# Predicted Antibody Recognition of a *Fusobacterium* Helix-Turn-Helix Protein

The target was a DNA-binding helix-turn-helix protein from *Fusobacterium*, possibly one domain of it: MNIGFKIEEIMKSKNISQAELADKLGVQRQTVFRHLKRWKEGKEPSIRLLREWCDCLEFDYKKIFQ

The starting binder was an antibody Fv, with heavy chain HC and light chain LC, each numbered sequentially from its first residue: VH: EVQLVESGGGLVQPGGSLRLSCAASGFTVSDYRIHWVRQAPGKGLEWVGWINADSGTTNYADSVKGRFTISADTSKNTAYLQMNSLRAEDTAVYYCARLREPDDDGTSLGWALDYWGQGTLVTVSS VL: DIQMTQSPSSLSASVGDRVTITCRASQDISYRLAWYQQKPGKAPKLLIYSADTLQSGVPSRFSGSGSGTDFTLTISSLQPEDFATYYCQQGSYYSTTFGQGTKVEIK

Here is the predicted structure of the unmutated complex.
Amino acid sequence: MNIGFKIEEIMKSKNISQAELADKLGVQRQTVFRHLKRWKEGKEPSIRLLREWCDCLEFDYKKIFQ
Amino acid sequence: EVQLVESGGGLVQPGGSLRLSCAASGFTVSDYRIHWVRQAPGKGLEWVGWINADSGTTNYADSVKGRFTISADTSKNTAYLQMNSLRAEDTAVYYCARLREPDDDGTSLGWALDYWGQGTLVTVSS
Amino acid sequence: DIQMTQSPSSLSASVGDRVTITCRASQDISYRLAWYQQKPGKAPKLLIYSADTLQSGVPSRFSGSGSGTDFTLTISSLQPEDFATYYCQQGSYYSTTFGQGTKVEIK
């Protein structure tokens, strides 16, 4: 399972844009884009970073792997 | 070398206005969220607000909401704090600071202000 | 609004002492906790971010720990340049809050 594509799926289902997520995460929009691109290419975030993204998306990060 | 330099502090009457500047060098101001933090004499640090110059979004502490406005001029690589309807309790040293941006996938976001200016004093005297 | 409570408010210590400062958040902030050092007349300096990650250029005698609501800053062997006021700070996507500060003084 690819974390980048899963996160994009969650964002789409919750109607959250990259710009909106960037504001929630306290980062710039390009940081969100860069992280998603890297994760879709096979890099994996740390558990702390994944949890922070999932918290902002109101999604249980443990369900990413299921 | 990353630097932030505040300017524009001074003495102002209650009800008056003042604009502070935060000139950035060594980084592009629109690549980071810029915060304003103040410290009243002998007191602790109090967050004032932030701007994301890329999106134009801002947020403010309740104590200053409606009276203070944060803006940025990316062509000058500078953020501003416009302070209106000033009160005695606004007397403080005002710092600008940069919110850390992650550089890889290996760390959490941090939510930390990695570089600070040296501050500019605002005195509101009745 | 998330409140940050530091303990103690002040302490006296000698060079070489192990110093521990705690910070408690009023609600779960995960790892979103930073520590700052401030000397009189100077801007704060970032020491620790993400609860336990040492900022570049900060001596290894400084360390941080904790997650959720309870966090600790430790100075393993206090040096003369470490006498200062220390602040914890949390961040949320809308705002940030500082603790009230802990002054570390020469005994």

Every structure and every binding effect described here was computed, and none was measured.

## Heavy-chain CDR3 beside R48 and G26

The first variant carried the substitution HC S108L, in CDR3. It was predicted to bind about as well as the starting design, which therefore remained the best design so far. S108 had packed against the target's R48, whereas L108 held no lasting contact with the target. Elsewhere, HC N52 gained a hydrogen bond to the target's D23, and LC R32 gained a salt bridge with its D55. These new contacts may have offset the lost packing.

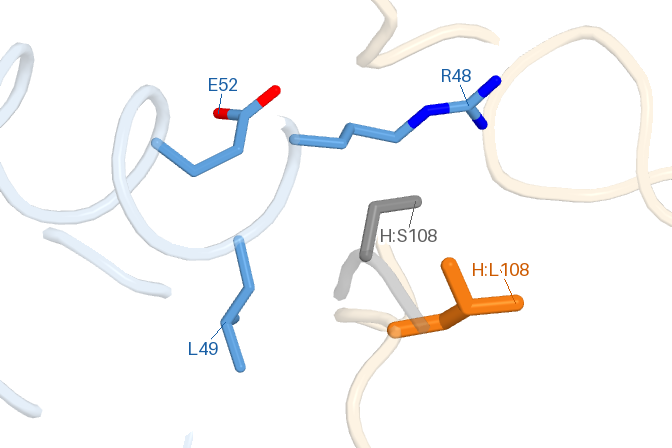
Close-up of HC S108L with the target's R48, L49 and E52; the old side chain is gray, the new one orange and the target's residues blue. Only one of the repeated predictions is pictured each time, with dashes for its possible hydrogen bonds; the discussion ignores those that don't recur across predictions.

HC L99E, also in CDR3, was a poorer predicted binder than the starting design and was not carried forward. L99 had made only slight contact with the target's G26. The model did not settle on a reliable position for E99, so its new contacts cannot be read. One plausible reason for the decline is that glycine has no side chain to pair with glutamate's negative charge.

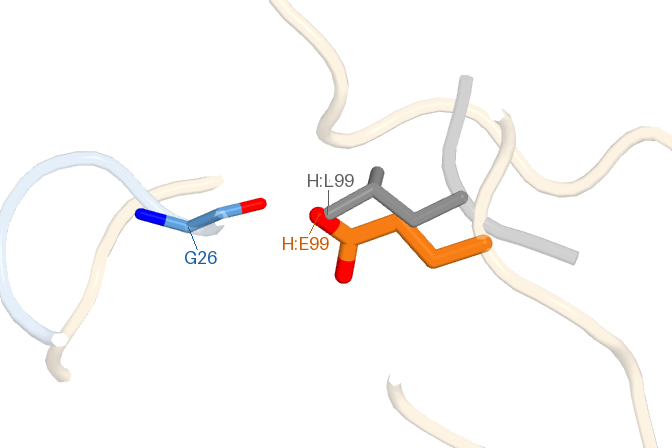
Close-up of HC L99E with the target's G26.

## Light-chain CDR2 and the surroundings of R48

LC S50L changed a CDR2 residue whose backbone hydrogen-bonded to the target's R48. The modelled interface deteriorated, and the starting design was kept. Leucine also has a backbone, so the loss of serine's side chain does not by itself explain the result, and the placement of L50 was too uncertain to examine. A larger, nonpolar side chain may simply have suited the neighborhood of a charged arginine less well.

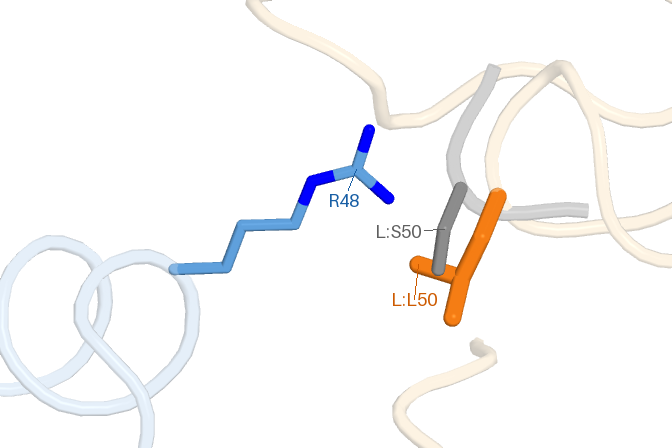
Close-up of LC S50L with the target's R48.

The next variant combined HC S108N, HC W111V and LC R32Y. Together these substitutions were expected to hurt binding badly, and the starting design again remained the best so far. S108 had packed on the target's R48, W111 had packed on its L25 and G26, and LC R32 had lain lightly against its E52 and D55. None of the three replacements was placed with confidence. Valine offers less surface for packing than tryptophan, and tyrosine lacks arginine's positive charge, but the variant cannot show which substitution did the damage.

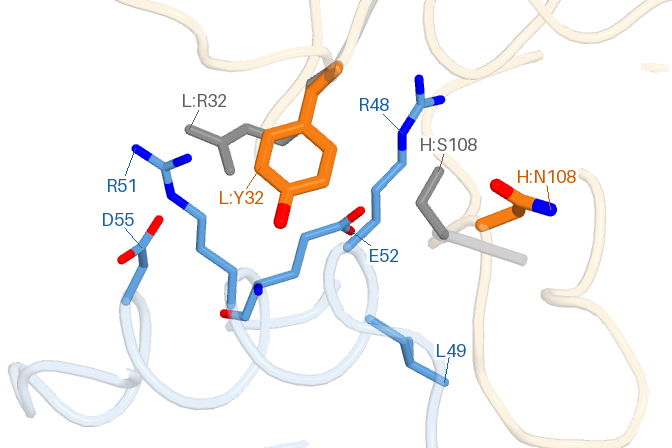
Close-up of HC S108N and LC R32Y, with the variant laid onto the earlier design's pose, and the target's R48, L49, R51, E52 and D55.

LC D52Y, in CDR2, gave a far poorer predicted binder, so it too was set aside. D52 had formed a salt bridge with the target's R48. Y52 had no dependable modelled position, but an uncharged tyrosine cannot replace that salt bridge. The loss of charge pairing is therefore a likely reason for the steep decline.

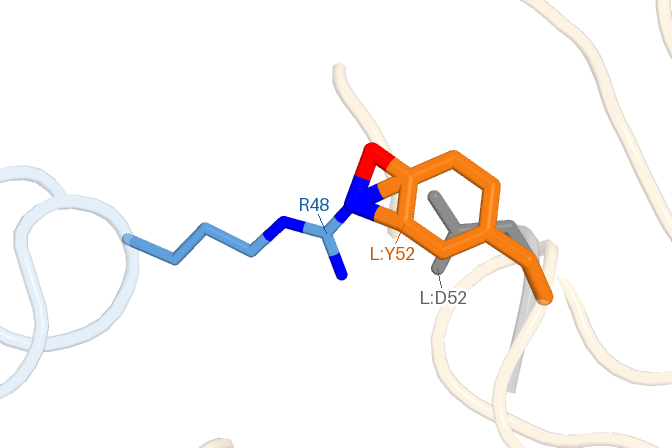
Close-up of LC D52Y with the target's R48.

HC S108D returned to the CDR3 position beside R48, this time with an acidic side chain. The modelled interface deteriorated, and the starting design stayed in place. D108 only grazed the target's R48 and L49 and formed no salt bridge with the arginine. Meanwhile LC R32 gained a salt bridge with the target's E52, and LC Y93 gained a hydrogen bond to the same residue. The listed contacts do not account for the decline, though they do show that placing an opposite charge near R48 was not enough to create a pairing.

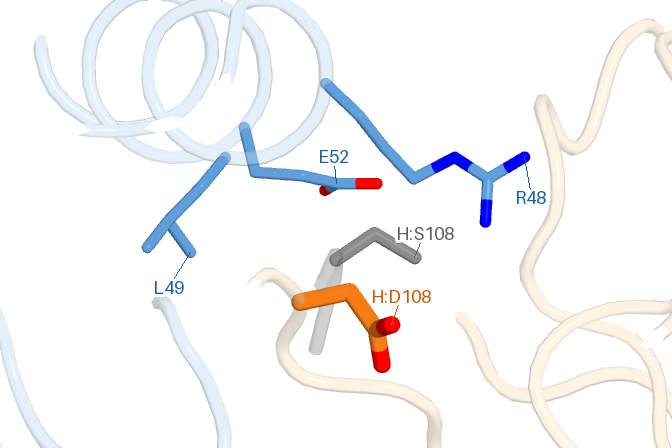
Close-up of HC S108D with the target's R48, L49 and E52.

## Heavy-chain loops around D23, V27 and Q28

HC Y32H altered CDR1 and was expected to help binding; it became the best design so far. The direct contact hardly changed, since both Y32 and H32 touched the target's Q28 only lightly. The visible gains lay nearby: HC R33 now packed on the target's D23, and HC N52 hydrogen-bonded to it. The benefit may thus have come through neighboring residues rather than through H32 itself.

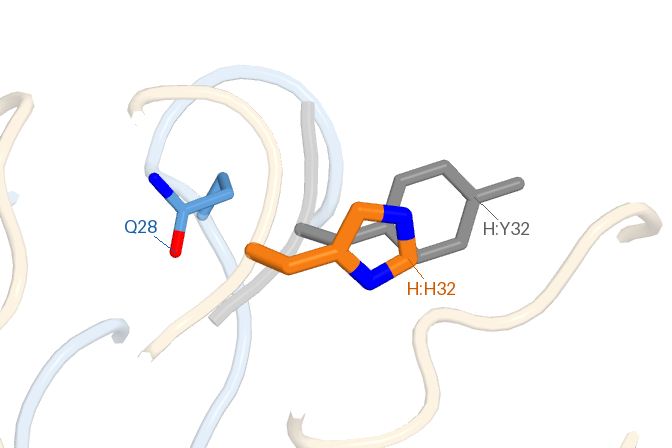
Close-up of HC Y32H with the target's Q28.

HC P102I exchanged one nonpolar CDR3 residue for another. The prediction was essentially level with the best design so far, which was retained. Both side chains packed on the target's V27, which probably explains why the exchange was tolerated. There were losses around it, however: the backbone of HC S30 gave up its hydrogen bond to the target's Q28, while HC E101 lost its packing on V27 and its hydrogen bond to the backbone of Q28.

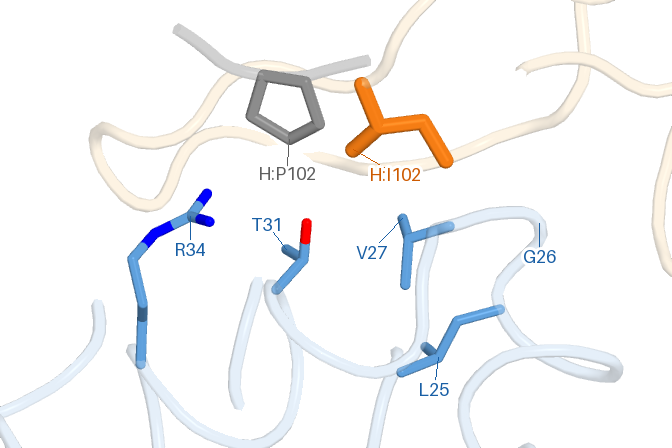
Close-up of HC P102I with the target's L25, G26, V27, T31 and R34.

HC N52D made a small change in size but a large one in charge. The modelled interface deteriorated sharply, and the variant was dropped. N52, in CDR2, had hydrogen-bonded to the target's D23 and Q28. D52 could not be placed with confidence, but a second negative charge close to D23 would be expected to cause repulsion, which the neutral asparagine avoids.

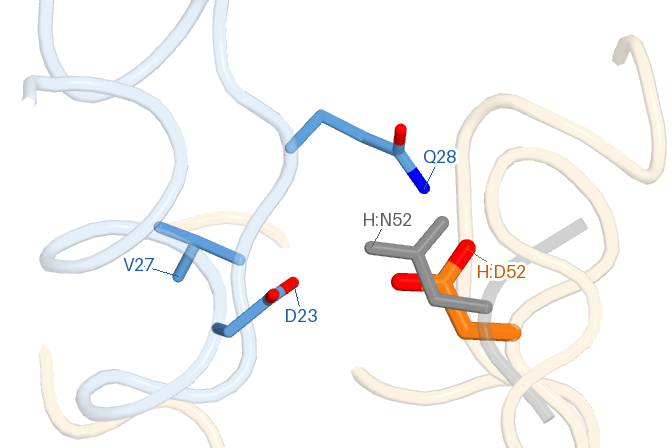
Close-up of HC N52D with the target's D23, V27 and Q28.

HC R33N, in CDR1, was a better predicted binder and replaced the Y32H design as the best so far. This was not obvious from the contacts. R33 had formed a salt bridge with the target's D23, hydrogen-bonded to that residue's backbone, and packed on both D23 and G26. N33 merely brushed G26, and the backbone hydrogen bond from HC S30 to Q28 was lost as well. The contact changes do not explain the improvement; they do show that a longer list of contacts need not mean a better prediction.

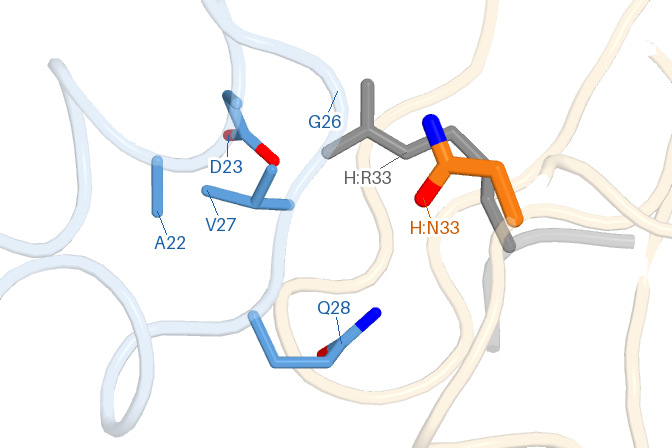
Close-up of HC R33N with the target's A22, D23, G26, V27 and Q28.

## Light-chain CDR1 opposite R51, E52 and D55

LC R32L removed a positive charge from CDR1 and was expected to hurt binding severely, so the R33N design was kept. R32 had packed on the target's E52 and formed salt bridges with E52 and D55. L32 still packed on E52 but could pair with neither acid, and this is the likeliest reason for the decline. Two gains did not make up for it: HC N33 hydrogen-bonded to the target's Q28, and the backbone of HC T107 to its S46. HC S55 also lost a hydrogen bond to D23.

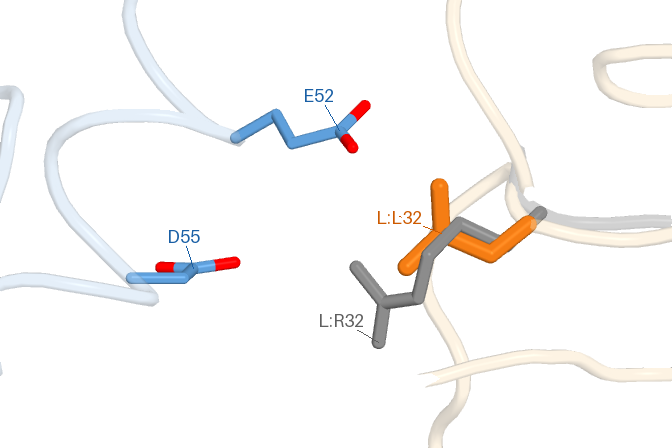
Close-up of LC R32L with the target's E52 and D55.

LC S30R added a positive charge to the same loop. It was a poorer predicted binder than the best design so far and was not carried forward. S30 had touched the target's R51 only lightly, while R30 packed on R51 and formed salt bridges with E52 and D55. Yet R30 also brought a like charge close to R51. LC D28 lost its salt bridge with R51, LC R32 its packing on E52, and the backbone of LC S50 its hydrogen bond to R48. HC D104 gained a salt bridge with the target's R38. Repulsion from R51 and the lost contacts may have outweighed the new pairings.

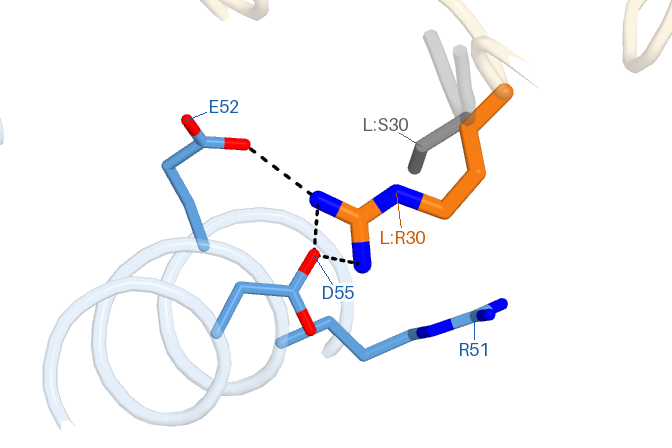
Close-up of LC S30R with the target's R51, E52 and D55.

## Both chains around D23, K24 and G26

A combined variant carried HC H32Y, HC S55R and LC Y93S, the first of which restored the starting residue. The modelled interface deteriorated greatly, leaving the R33N design in place. Y32 touched the target's Q28 lightly. R55 exchanged serine's hydrogen bond to D23 for a salt bridge with that residue and packing on A19. S93 kept its packing on K24 and hydrogen-bonded to K24's backbone, but lost tyrosine's packing on D23.

Elsewhere, HC T57 lost its contacts with D23, and LC R32 its packing on E52. HC N33 gained a hydrogen bond to Q28, HC P102 packing on T31, and the backbone of HC L109 a hydrogen bond to E52. This mixed picture does not explain so large a decline, nor can the blame be assigned to one substitution.

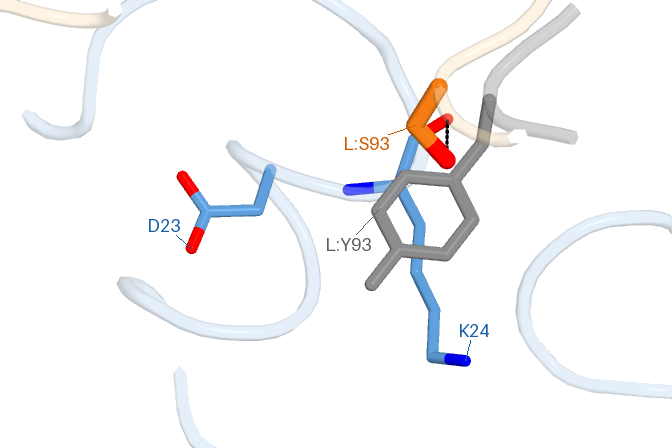
Close-up of LC Y93S with the target's D23 and K24.

The next variant joined HC N33H, HC L99N and LC S30R. The combination was a better predicted binder and became the best design so far. H33 hydrogen-bonded to the target's D23 and packed on G26 and V27, where N33 had only brushed G26. N99 replaced leucine's packing on G26 with a hydrogen bond to that residue's backbone. R30 formed a salt bridge with D55, though it still lay near the like-charged R51.

The backbones of HC S30 and HC H32 gained hydrogen bonds to Q28, and HC W50 packed on D23. In exchange, HC S55 lost its hydrogen bond to D23, HC T57 its packing on D23, and HC W111 its packing on L25. Because LC S30R alone had been expected to hurt the same parent design, the gain more likely came from the heavy-chain substitutions or from the combination. Their separate shares remain unknown.

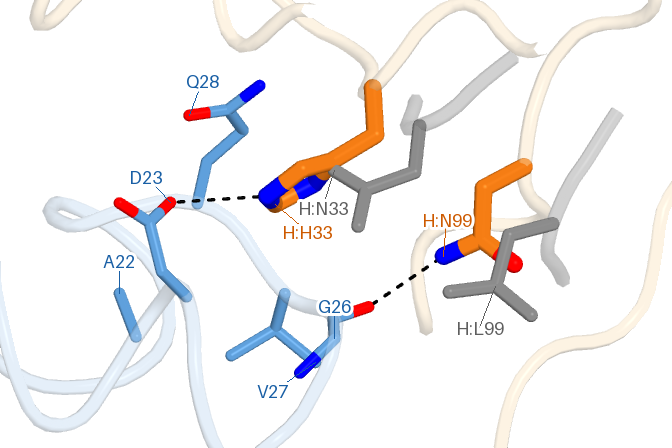
Close-up of HC N33H and HC L99N with the target's A22, D23, G26, V27 and Q28.

## Heavy-chain CDR3 from Q28 to E52

HC E101K reversed the charge of a central CDR3 residue. It was a poorer predicted binder, and the previous combination was retained. E101 had packed on the target's V27 and Q28, and had hydrogen-bonded to the backbone of Q28 and to T31. K101 kept no stable contact with the target, and HC L109 lost its packing on L49. HC T57 regained packing on D23. The loss of glutamate's cluster of contacts probably explains the weaker prediction.

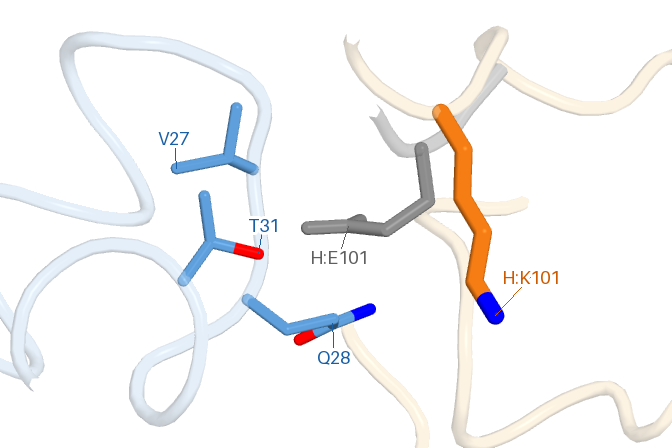
Close-up of HC E101K with the target's V27, Q28 and T31.

The last variant combined HC N99K, HC L109S and LC R30S. The modelled interface deteriorated severely, and the best design so far was left unchanged. K99 preserved the hydrogen bond to the backbone of the target's G26 and added packing there. S109 hydrogen-bonded to E52 through both backbone and side chain, but lost leucine's packing on R48, L49 and E52. S30 packed on R51 but gave up the salt bridge with D55.

HC H33 also lost its hydrogen bond to D23 and its packing on V27, and the backbone of HC H32 lost its hydrogen bond to Q28. New contacts from HC S55 to D23, HC S108 to E52 and HC W111 to L25 did not compensate. Serine's small, polar side chain is a poor substitute for leucine's nonpolar surface, but the outcome belongs to all three substitutions together.

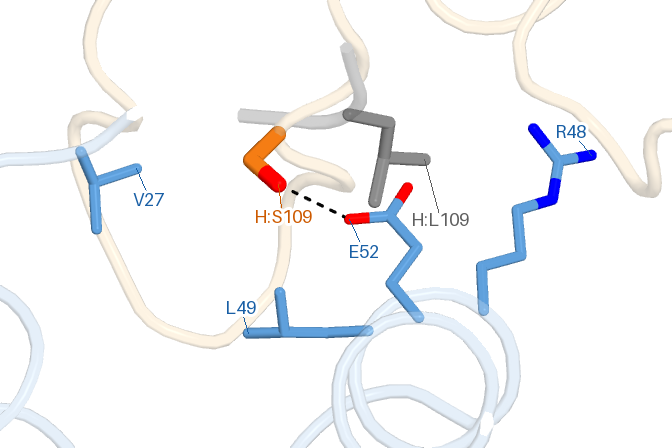
Close-up of HC L109S with the target's V27, R48, L49 and E52.

## The complete interface

The best design overall carried HC Y32H, HC R33H, HC L99N and LC S30R relative to the starting Fv, and was a far better predicted binder than that starting point: VH: EVQLVESGGGLVQPGGSLRLSCAASGFTVSDHHIHWVRQAPGKGLEWVGWINADSGTTNYADSVKGRFTISADTSKNTAYLQMNSLRAEDTAVYYCARNREPDDDGTSLGWALDYWGQGTLVTVSS VL: DIQMTQSPSSLSASVGDRVTITCRASQDIRYRLAWYQQKPGKAPKLLIYSADTLQSGVPSRFSGSGSGTDFTLTISSLQPEDFATYYCQQGSYYSTTFGQGTKVEIK

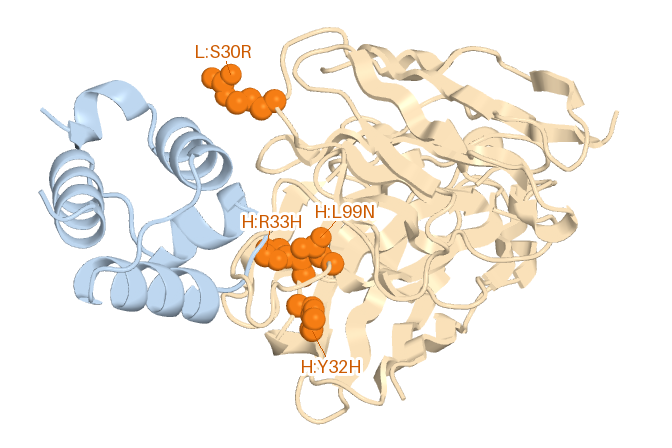
The whole final complex, with the target pale blue, the binder pale orange and the side chains that differ from the start shown as orange spheres.

## What this target wants from a binder

The predictions favor a binder that matches the target's charges residue by residue. LC R32 should stay positive opposite the acids E52 and D55, since leucine was much poorer there despite keeping some packing. LC D52 should stay negative opposite R48, where tyrosine was much poorer. HC N52 should stay polar but uncharged beside D23 and Q28, and aspartate is best avoided.

In heavy-chain CDR3, the predictions favor glutamate at 101, where it reaches V27, Q28 and T31; lysine lost those contacts. Position 102 accepted either proline or isoleucine against V27. Leucine at 109 supplies nonpolar packing near R48, L49 and E52, and keeping it is prudent, although serine was tested only alongside other substitutions. At 108, serine and leucine were predicted to be about equal, while aspartate was poorer.

Near G26, glutamate at HC 99 was unfavorable. Asparagine appeared there in the best combination, but its own contribution is unproven. Histidine was favored over tyrosine at HC 32. At HC 33, asparagine improved on arginine, and histidine followed within a successful combination, so the strongest apparent pairing with D23 was not the best choice.

In the light chain, serine is the safer choice at position 50. Arginine at position 30 depends on context: alone it was unfavorable, yet it belongs to the best design, where it pairs with D55 while sitting near R51. The evidence on HC S55, HC W111 and LC Y93 comes only from combined variants, so it supports caution about changing them rather than a firm rule.